# An antibody Fv against a HicB-like antitoxin

The binder covers a two-part surface on a HicB-like antitoxin domain-containing protein from the Terrabacteria group: a helix that mixes glutamates with nonpolar side chains, and a neighboring patch of strands and loops.

Target sequence: MQKITSNLPLSYYMELKYQIILIPDPSGGYVATIEELPGCLSQGDSIEEALDNIAEAKELWLECTYENKQEIELPRTSGNFERYIIRYI

Starting design: VH: EVQLVESGGGLVQPGGSLRLSCAASGFTLRINYMHWVRQAPGKGLEWVAGIIPKGGRTYYADSVKGRFTISADTSKNTAYLQMNSLRAEDTAVYYCARPLNGQSGILEYWGQGTLVTVSS VL: DIQMTQSPSSLSASVGDRVTITCRASQDSYFGFAWYQQKPGKAPKLLISWEDQLESGVPSRFSGSGSGTDFTLTISSLQPEDFATYYCQQSGLDSSTFGQGTKVEIK

Predicted starting complex, target first:
Amino acid sequence: MQKITSNLPLSYYMELKYQIILIPDPSGGYVATIEELPGCLSQGDSIEEALDNIAEAKELWLECTYENKQEIELPRTSGNFERYIIRYI
Amino acid sequence: EVQLVESGGGLVQPGGSLRLSCAASGFTLRINYMHWVRQAPGKGLEWVAGIIPKGGRTYYADSVKGRFTISADTSKNTAYLQMNSLRAEDTAVYYCARPLNGQSGILEYWGQGTLVTVSS
Amino acid sequence: DIQMTQSPSSLSASVGDRVTITCRASQDSYFGFAWYQQKPGKAPKLLISWEDQLESGVPSRFSGSGSGTDFTLTISSLQPEDFATYYCQQSGLDSSTFGQGTKVEIK
Repeated sequence: MQKITSNLPLSYYMELKYQIILIPDPSGGYVATIEELPGCLSQGDSIEEALDNIAEAKELWLECTYENKQEIELPRTSGNFERYIIRYI
Repeated sequence: EVQLVESGGGLVQPGGSLRLSCAASGFTLRINYMHWVRQAPGKGLEWVAGIIPKGGRTYYADSVKGRFTISADTSKNTAYLQMNSLRAEDTAVYYCARPLNGQSGILEYWGQGTLVTVSS
Repeated sequence: DIQMTQSPSSLSASVGDRVTITCRASQDSYFGFAWYQQKPGKAPKLLISWEDQLESGVPSRFSGSGSGTDFTLTISSLQPEDFATYYCQQSGLDSSTFGQGTKVEIK
């Protein structure tokens, strides 16, 4: 886990590429979450909607955490693109 | 230093209305979720409502849906709970609270609470 | 529609005892789980977030465990200042549910 120890701007964190975890809900739709960002989650009726909503959730999570000077864990996987996986159960 | 101060509690008759305020300091309400949780005398905690001020999304417990309205005035860094059609079972101490990590419902900071008493 | 059942509703124990409080959710949780302590006349205090993460300033005698529908708060050696009521919480995106509480009394 990497912690905030620098004066990097919020924009640096906004550009980071995190893996998105989609969890199908038994009643339909999906919950989306980002494991490195505790409490960063959203939901949607489709994969596309859930992915759109988690993008908004990530922005809010990062902005809030940055302004509160709290720890922001960097992505555990390296890469230049966002990706998602679907996790069952 | 994060602080939350509730105000506006008091005695009200059934069917009446009351507006609670939650003044926030030490953080920016615009980007932080806010929740209201109540506790009836001698009873446990009951989540009541939540708001995401950016985008204006609101959520309510079934017990208050249609009667209570949560809102925020980000220029005053203050959240509100408008309570209409009050019932005796709404008697409780009302807390406002801020989540641990912005969007989570895990509540790190709590106000001191404000008492609402609904009786005839 | 998630119901949280906390057990026991109350208990009495001596200083130094190991205390275990359990919480059961009616459905699997995909969201976070937390434990709170509340002393008389005070607002609740977050003890444990995300099932097992001890919050800053909380003594190491407190621990959390569990997953799915079953969660446990343990106090390894009860101290006089641990007299309080404890609540579990399951948090979701658009809702939240607390357990009914467990009152811990010191003998």

Numbering is sequential along each chain. The covered part of the target helix runs from N53 to N68, and the patch comprises I23 to S27, V31, P38, G39 and L41 to Q43. The structures and binding outcomes described here are all computed, not measured. Each mutant is made from, and compared with, the parent, meaning the best design so far.

## Heavy-chain N101M

With N101M in CDR-H3, the modelled interface deteriorates. The asparagine rests against target P38 and W61. Methionine might seem suited to these nonpolar neighbors, but the mutant cannot be placed reliably, so its contacts are unknown.

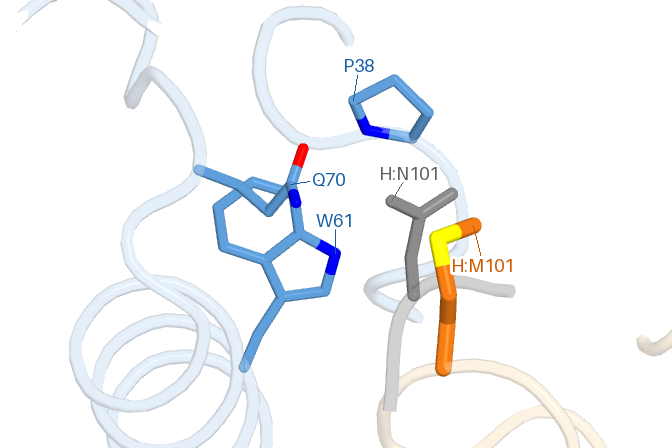
Heavy-chain N101M, with the old side chain gray, the new one orange, and target P38, W61 and Q70 blue. These views use one predicted model apiece and draw its polar contacts as dashes; the discussion ignores those that don't recur across predictions.

## Light-chain Y30W

The CDR-L1 replacement Y30W comes out behind in the prediction. Tyrosine lies against target I23, whereas the tryptophan mutant has no dependable binding geometry. The larger ring may fit this strand surface poorly.

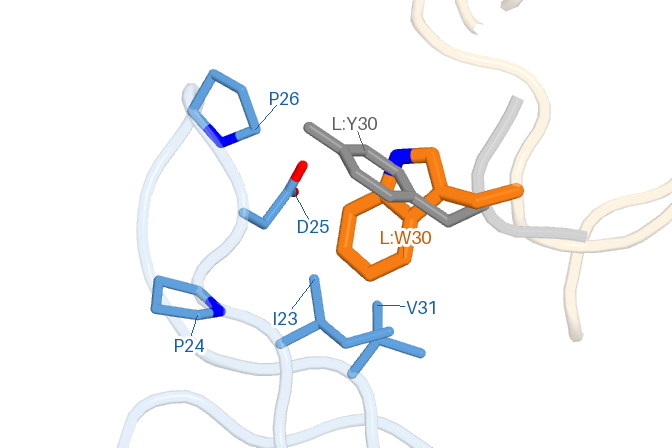
Light-chain Y30W beside target I23, P24, D25, P26 and V31.

## Heavy-chain N32D

N32D, in CDR-H1, is computed to be unfavorable. The asparagine hydrogen-bonds to target N68, and the mutant's placement is uncertain. Aspartate keeps the shape but removes a hydrogen-bond donor and adds negative charge, plausibly unwelcome beside an acidic helix.

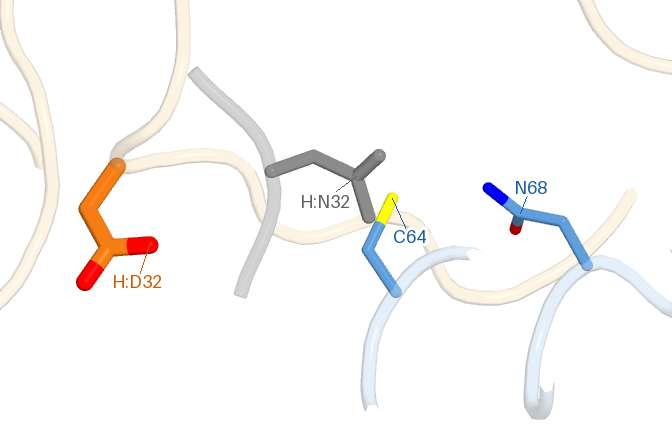
Heavy-chain N32D laid onto the parent's pose, with target C64 and N68.

## Heavy-chain R30F + R98N + S104D

The mutant R30F + R98N + S104D is inferior by the score. In the parent, R30 of CDR-H1 forms a salt bridge with target E63. In CDR-H3, R98 grazes target N68 and Q70, and S104 grazes target G39. No trustworthy complex emerges for the mutant. Losing two positive charges and adding a negative one probably suits this surface badly, though no single replacement can be blamed.

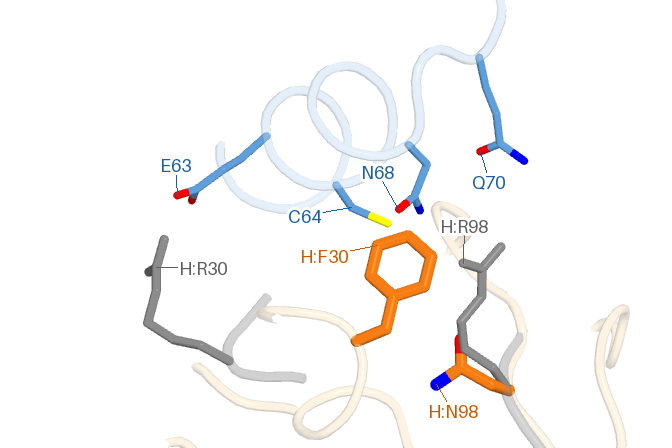
Heavy-chain R30F and R98N laid onto the parent's pose, with target E63, C64, N68 and Q70.

## Heavy-chain T28N + Y33W + light-chain L93Y

With heavy-chain T28N + Y33W + light-chain L93Y, the modelled interface improves, and this mutant becomes the parent. In CDR-H1, N28 hydrogen-bonds to target E67, which threonine only brushes, while W33 makes the same marginal contact with target L60 as tyrosine. In CDR-L3, Y93 keeps leucine's contacts with target S42 and Q43 but not L41. Heavy-chain N32 loses its bond to target N68. The new hydrogen bond may help, but the three contributions cannot be separated.

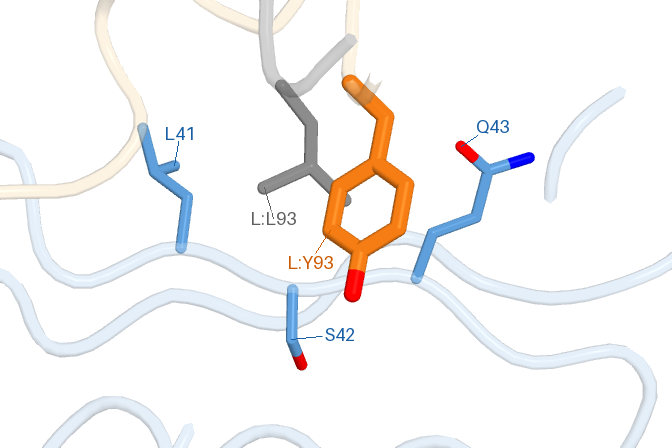
Light-chain L93Y with target L41, S42 and Q43.

## Heavy-chain N101M in the new parent

In this background, the N101M mutant is expected to be a weaker binder than its parent. Here N101 sits against target W61 and C64 and hydrogen-bonds to T65 and the W61 backbone. Methionine retains only the C64 contact, suggesting that its longer, nonpolar chain does not make up for the amide. Meanwhile, light-chain Y93 trades contact with target S42 for a hydrogen bond to Q43.

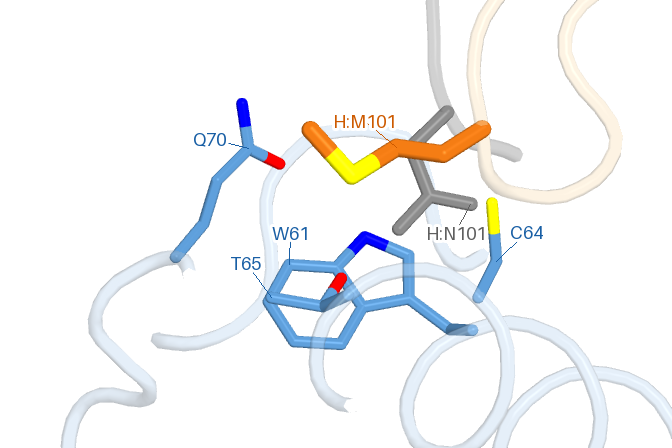
Heavy-chain N101M with target W61, C64, T65 and Q70.

## Heavy-chain G55Y

G55Y, in CDR-H2, comes out ahead in the prediction and is carried forward. Glycine makes no consistent contact. Tyrosine lies across target E56 and L60 and hydrogen-bonds to E59, so a ring with a polar tip appears to match this mixed helix face.

Nearby, heavy-chain K54 and R57 recover salt bridges seen in the starting design, to target E59 and E56 respectively. These gains seem to outweigh the contacts lost by heavy-chain I31, I52 and N101 with target E67, L60 and the W61 backbone.

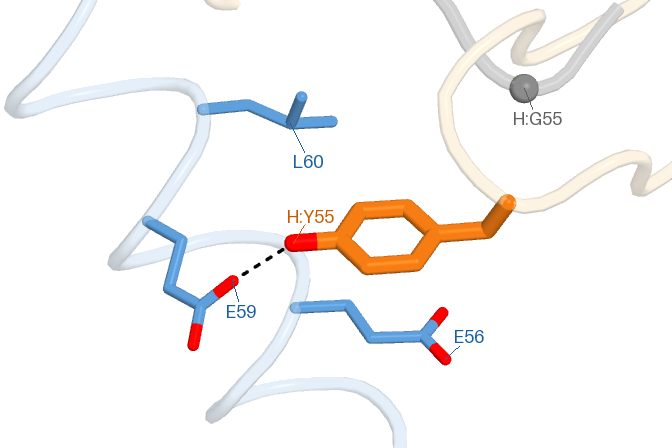
Heavy-chain G55Y with target E56, E59 and L60.

## Heavy-chain Y55N

Y55N is computed to be strongly unfavorable. Asparagine offers a hydrogen bond to target E56 in place of tyrosine's reach across E56, E59 and L60. The binder shifts: heavy-chain R30 gains a salt bridge to target E63, while heavy-chain K54 loses its bridge to E59. Taken with glycine, this suggests that the position needs size as well as polarity.

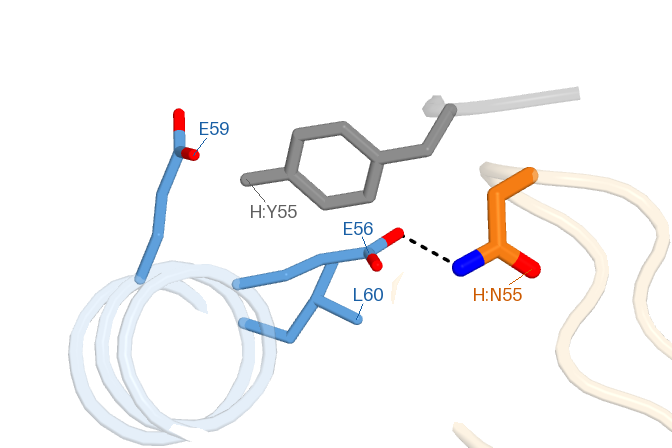
Heavy-chain Y55N with target E56, E59 and L60.

## Heavy-chain K54Y

Next door, K54Y falls far behind in the prediction. Lysine pairs with both E59 and E63 of the target and leans on L60, while the mutant has no reliable pose. Tyrosine can supply nonpolar surface but no positive charge, which is probably the costly loss.

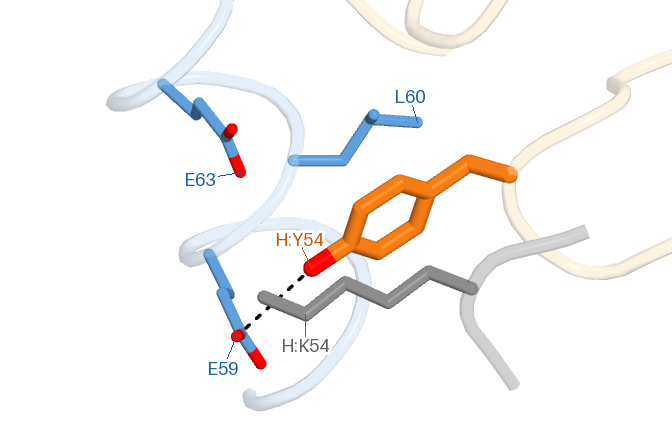
Heavy-chain K54Y with target E59, L60 and E63.

## Heavy-chain N32G + light-chain Y93T

The modelled interface deteriorates sharply with heavy-chain N32G + light-chain Y93T. Heavy-chain position 32 only skims the helix in either form. Light-chain T93 contacts target L41, S42 and Q43, with a hydrogen bond to Q43, but lacks tyrosine's reach to N53. Heavy-chain K54 also loses contact with target L60, and heavy-chain N101 with C64. A more flexible CDR-H1, the missing ring, or both could be responsible.

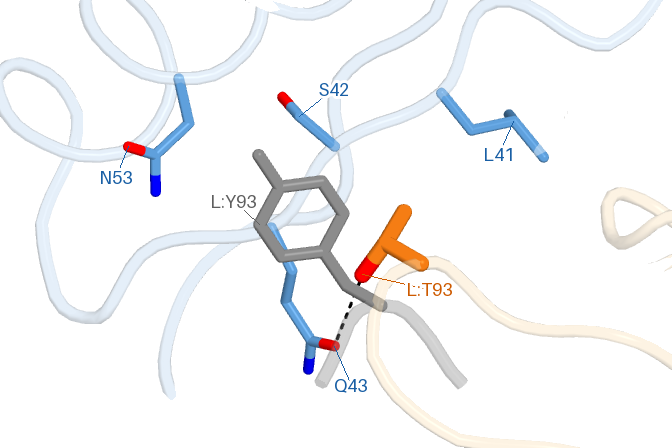
Light-chain Y93T with target L41, S42, Q43 and N53.

## Heavy-chain G102E

The CDR-H3 mutant G102E is expected to be a much weaker binder. Glycine lightly touches target L60, W61 and C64, and glutamate makes only faint contact with G39 and W61. Neighboring heavy-chain N101 loses its hydrogen bond to the target C64 backbone. Added bulk may disturb the loop, and the new charge finds no partner.

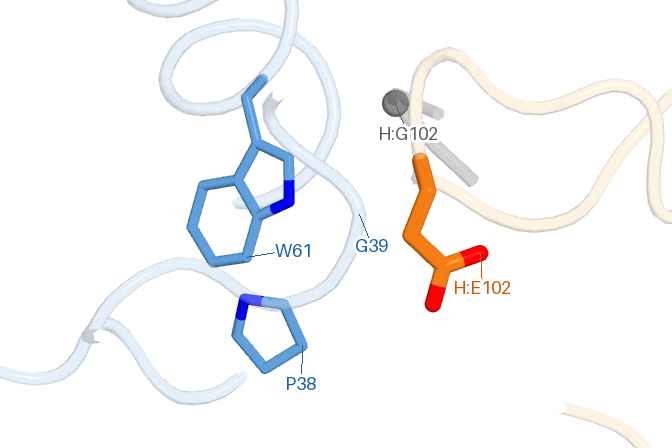
Heavy-chain G102E, with the parent laid onto the new pose, beside target P38, G39 and W61.

## Light-chain G92K

G92K, in CDR-L3, is superior by the score and joins the parent. Glycine has no persistent contact, and lysine just reaches target D25, S27 and Q43. Such slight contacts explain little, although longer-range attraction to D25 and the acidic surface is plausible.

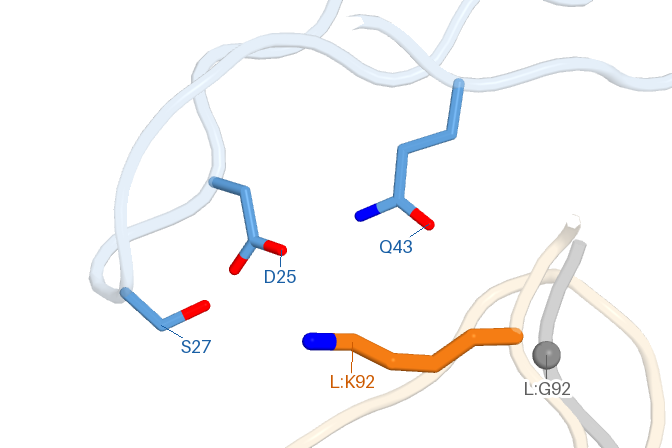
Light-chain G92K with target D25, S27 and Q43.

## Heavy-chain K54N + G102Y + light-chain F31L

Heavy-chain K54N + G102Y + light-chain F31L is far inferior by the score, and its binding geometry is uncertain. It removes the lysine that pairs with target E59 and E63, puts a ring where glycine lies near the helix, and shrinks the phenylalanine covering target V31, L41, S42 and Q43. Any of these could contribute.

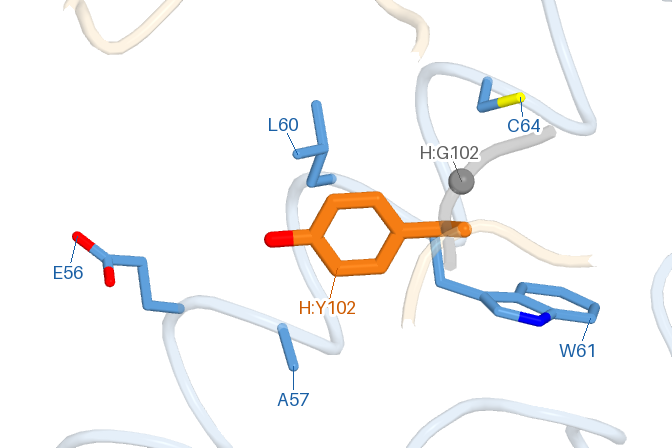
Heavy-chain G102Y with target E56, A57, L60, W61 and C64.

## Heavy-chain R57Y

In CDR-H2, R57Y is computed to be highly unfavorable. Arginine forms a salt bridge with target E56, and tyrosine both lies against and hydrogen-bonds to that glutamate. Because contact survives, the lost charge is the likeliest explanation.

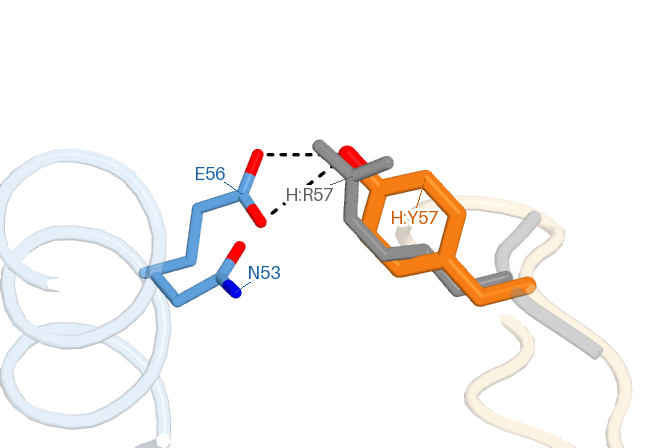
Heavy-chain R57Y with target N53 and E56.

## Heavy-chain N101P + light-chain F33V

Heavy-chain N101P + light-chain F33V is expected to be a stronger binder and becomes the parent. Asparagine contacts target C64 and bonds to its backbone, whereas proline merely brushes C64 and N68. Light-chain position 33, in CDR-L1, has no steady contact before or after. The contacts do not explain the gain. Proline might stiffen CDR-H3 in a way methionine cannot, or valine might adjust CDR-L1.

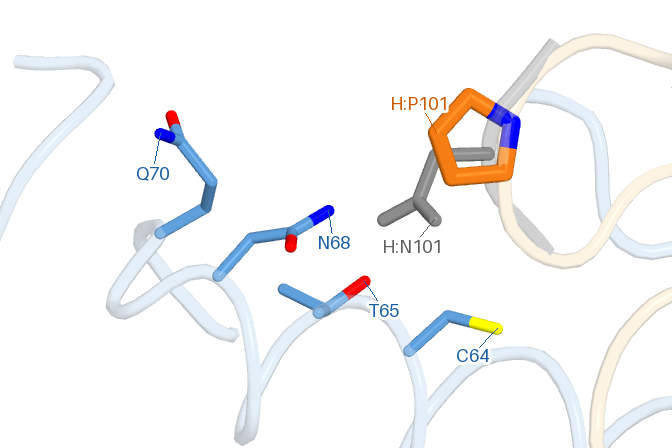
Heavy-chain N101P with target C64, T65, N68 and Q70.

## Light-chain Y30S

Y30S comes out far behind in the prediction. In this parent the tyrosine rests on target V31, while serine only grazes D25 and S27. The binder moves, gaining polar contacts to target G39, E63 and E67, but light-chain F31 leaves target L41 and heavy-chain K54 leaves L60. Since tryptophan also fares poorly, tyrosine may be about the size needed to seat this loop.

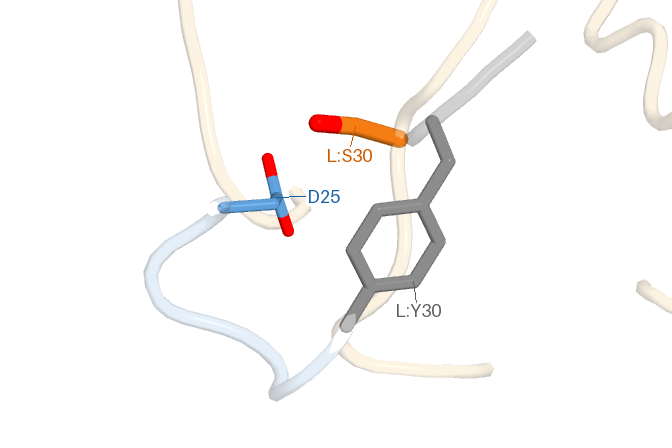
Light-chain Y30S, with the parent laid onto the new pose, beside target D25.

## The final design and what the target wants

The best design carries heavy-chain T28N + Y33W + G55Y + N101P and light-chain F33V + G92K + L93Y. It is far superior to the start by the score, and its interface is predicted with confidence.

Final design: VH: EVQLVESGGGLVQPGGSLRLSCAASGFNLRINWMHWVRQAPGKGLEWVAGIIPKYGRTYYADSVKGRFTISADTSKNTAYLQMNSLRAEDTAVYYCARPLPGQSGILEYWGQGTLVTVSS VL: DIQMTQSPSSLSASVGDRVTITCRASQDSYFGVAWYQQKPGKAPKLLISWEDQLESGVPSRFSGSGSGTDFTLTISSLQPEDFATYYCQQSKYDSSTFGQGTKVEIK

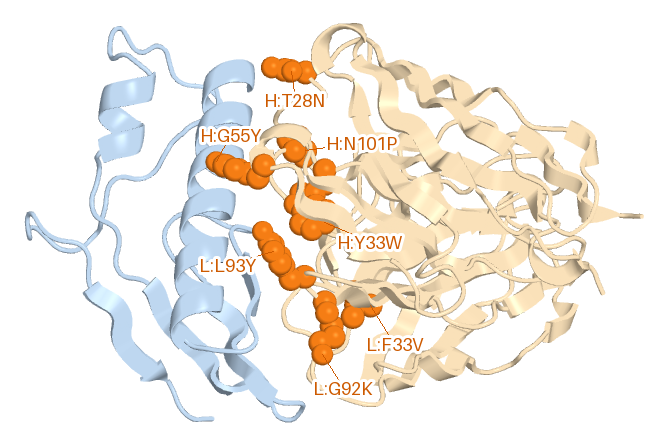
The final complex, with the target pale blue, the binder pale orange, and side chains that differ from the start as orange spheres.

On the target helix, the predictions favor positive charges flanking a polar aromatic ring: heavy-chain K54 for target E59 and E63, heavy-chain R57 for E56, and heavy-chain Y55 across E56, E59 and L60. Heavy-chain I31 and I52 add nonpolar contact around target C64 and L60.

On the strands and loops, they favor light-chain aromatics: Y30 on target V31, F31 across V31 and L41 to Q43, W50 on G39 and L41, and Y93 spanning L41 to Q43 and N53. Heavy-chain Q103 also meets target G39. Lysine is preferred at light-chain 92 and glycine at heavy-chain 102, while heavy-chain P101 is supported only alongside light-chain V33.

The predictions argue against adding acidic residues near the helix, neutralizing the CDR-H2 charges, placing methionine at heavy-chain 101, shrinking the contacting tyrosines, or enlarging light-chain Y30.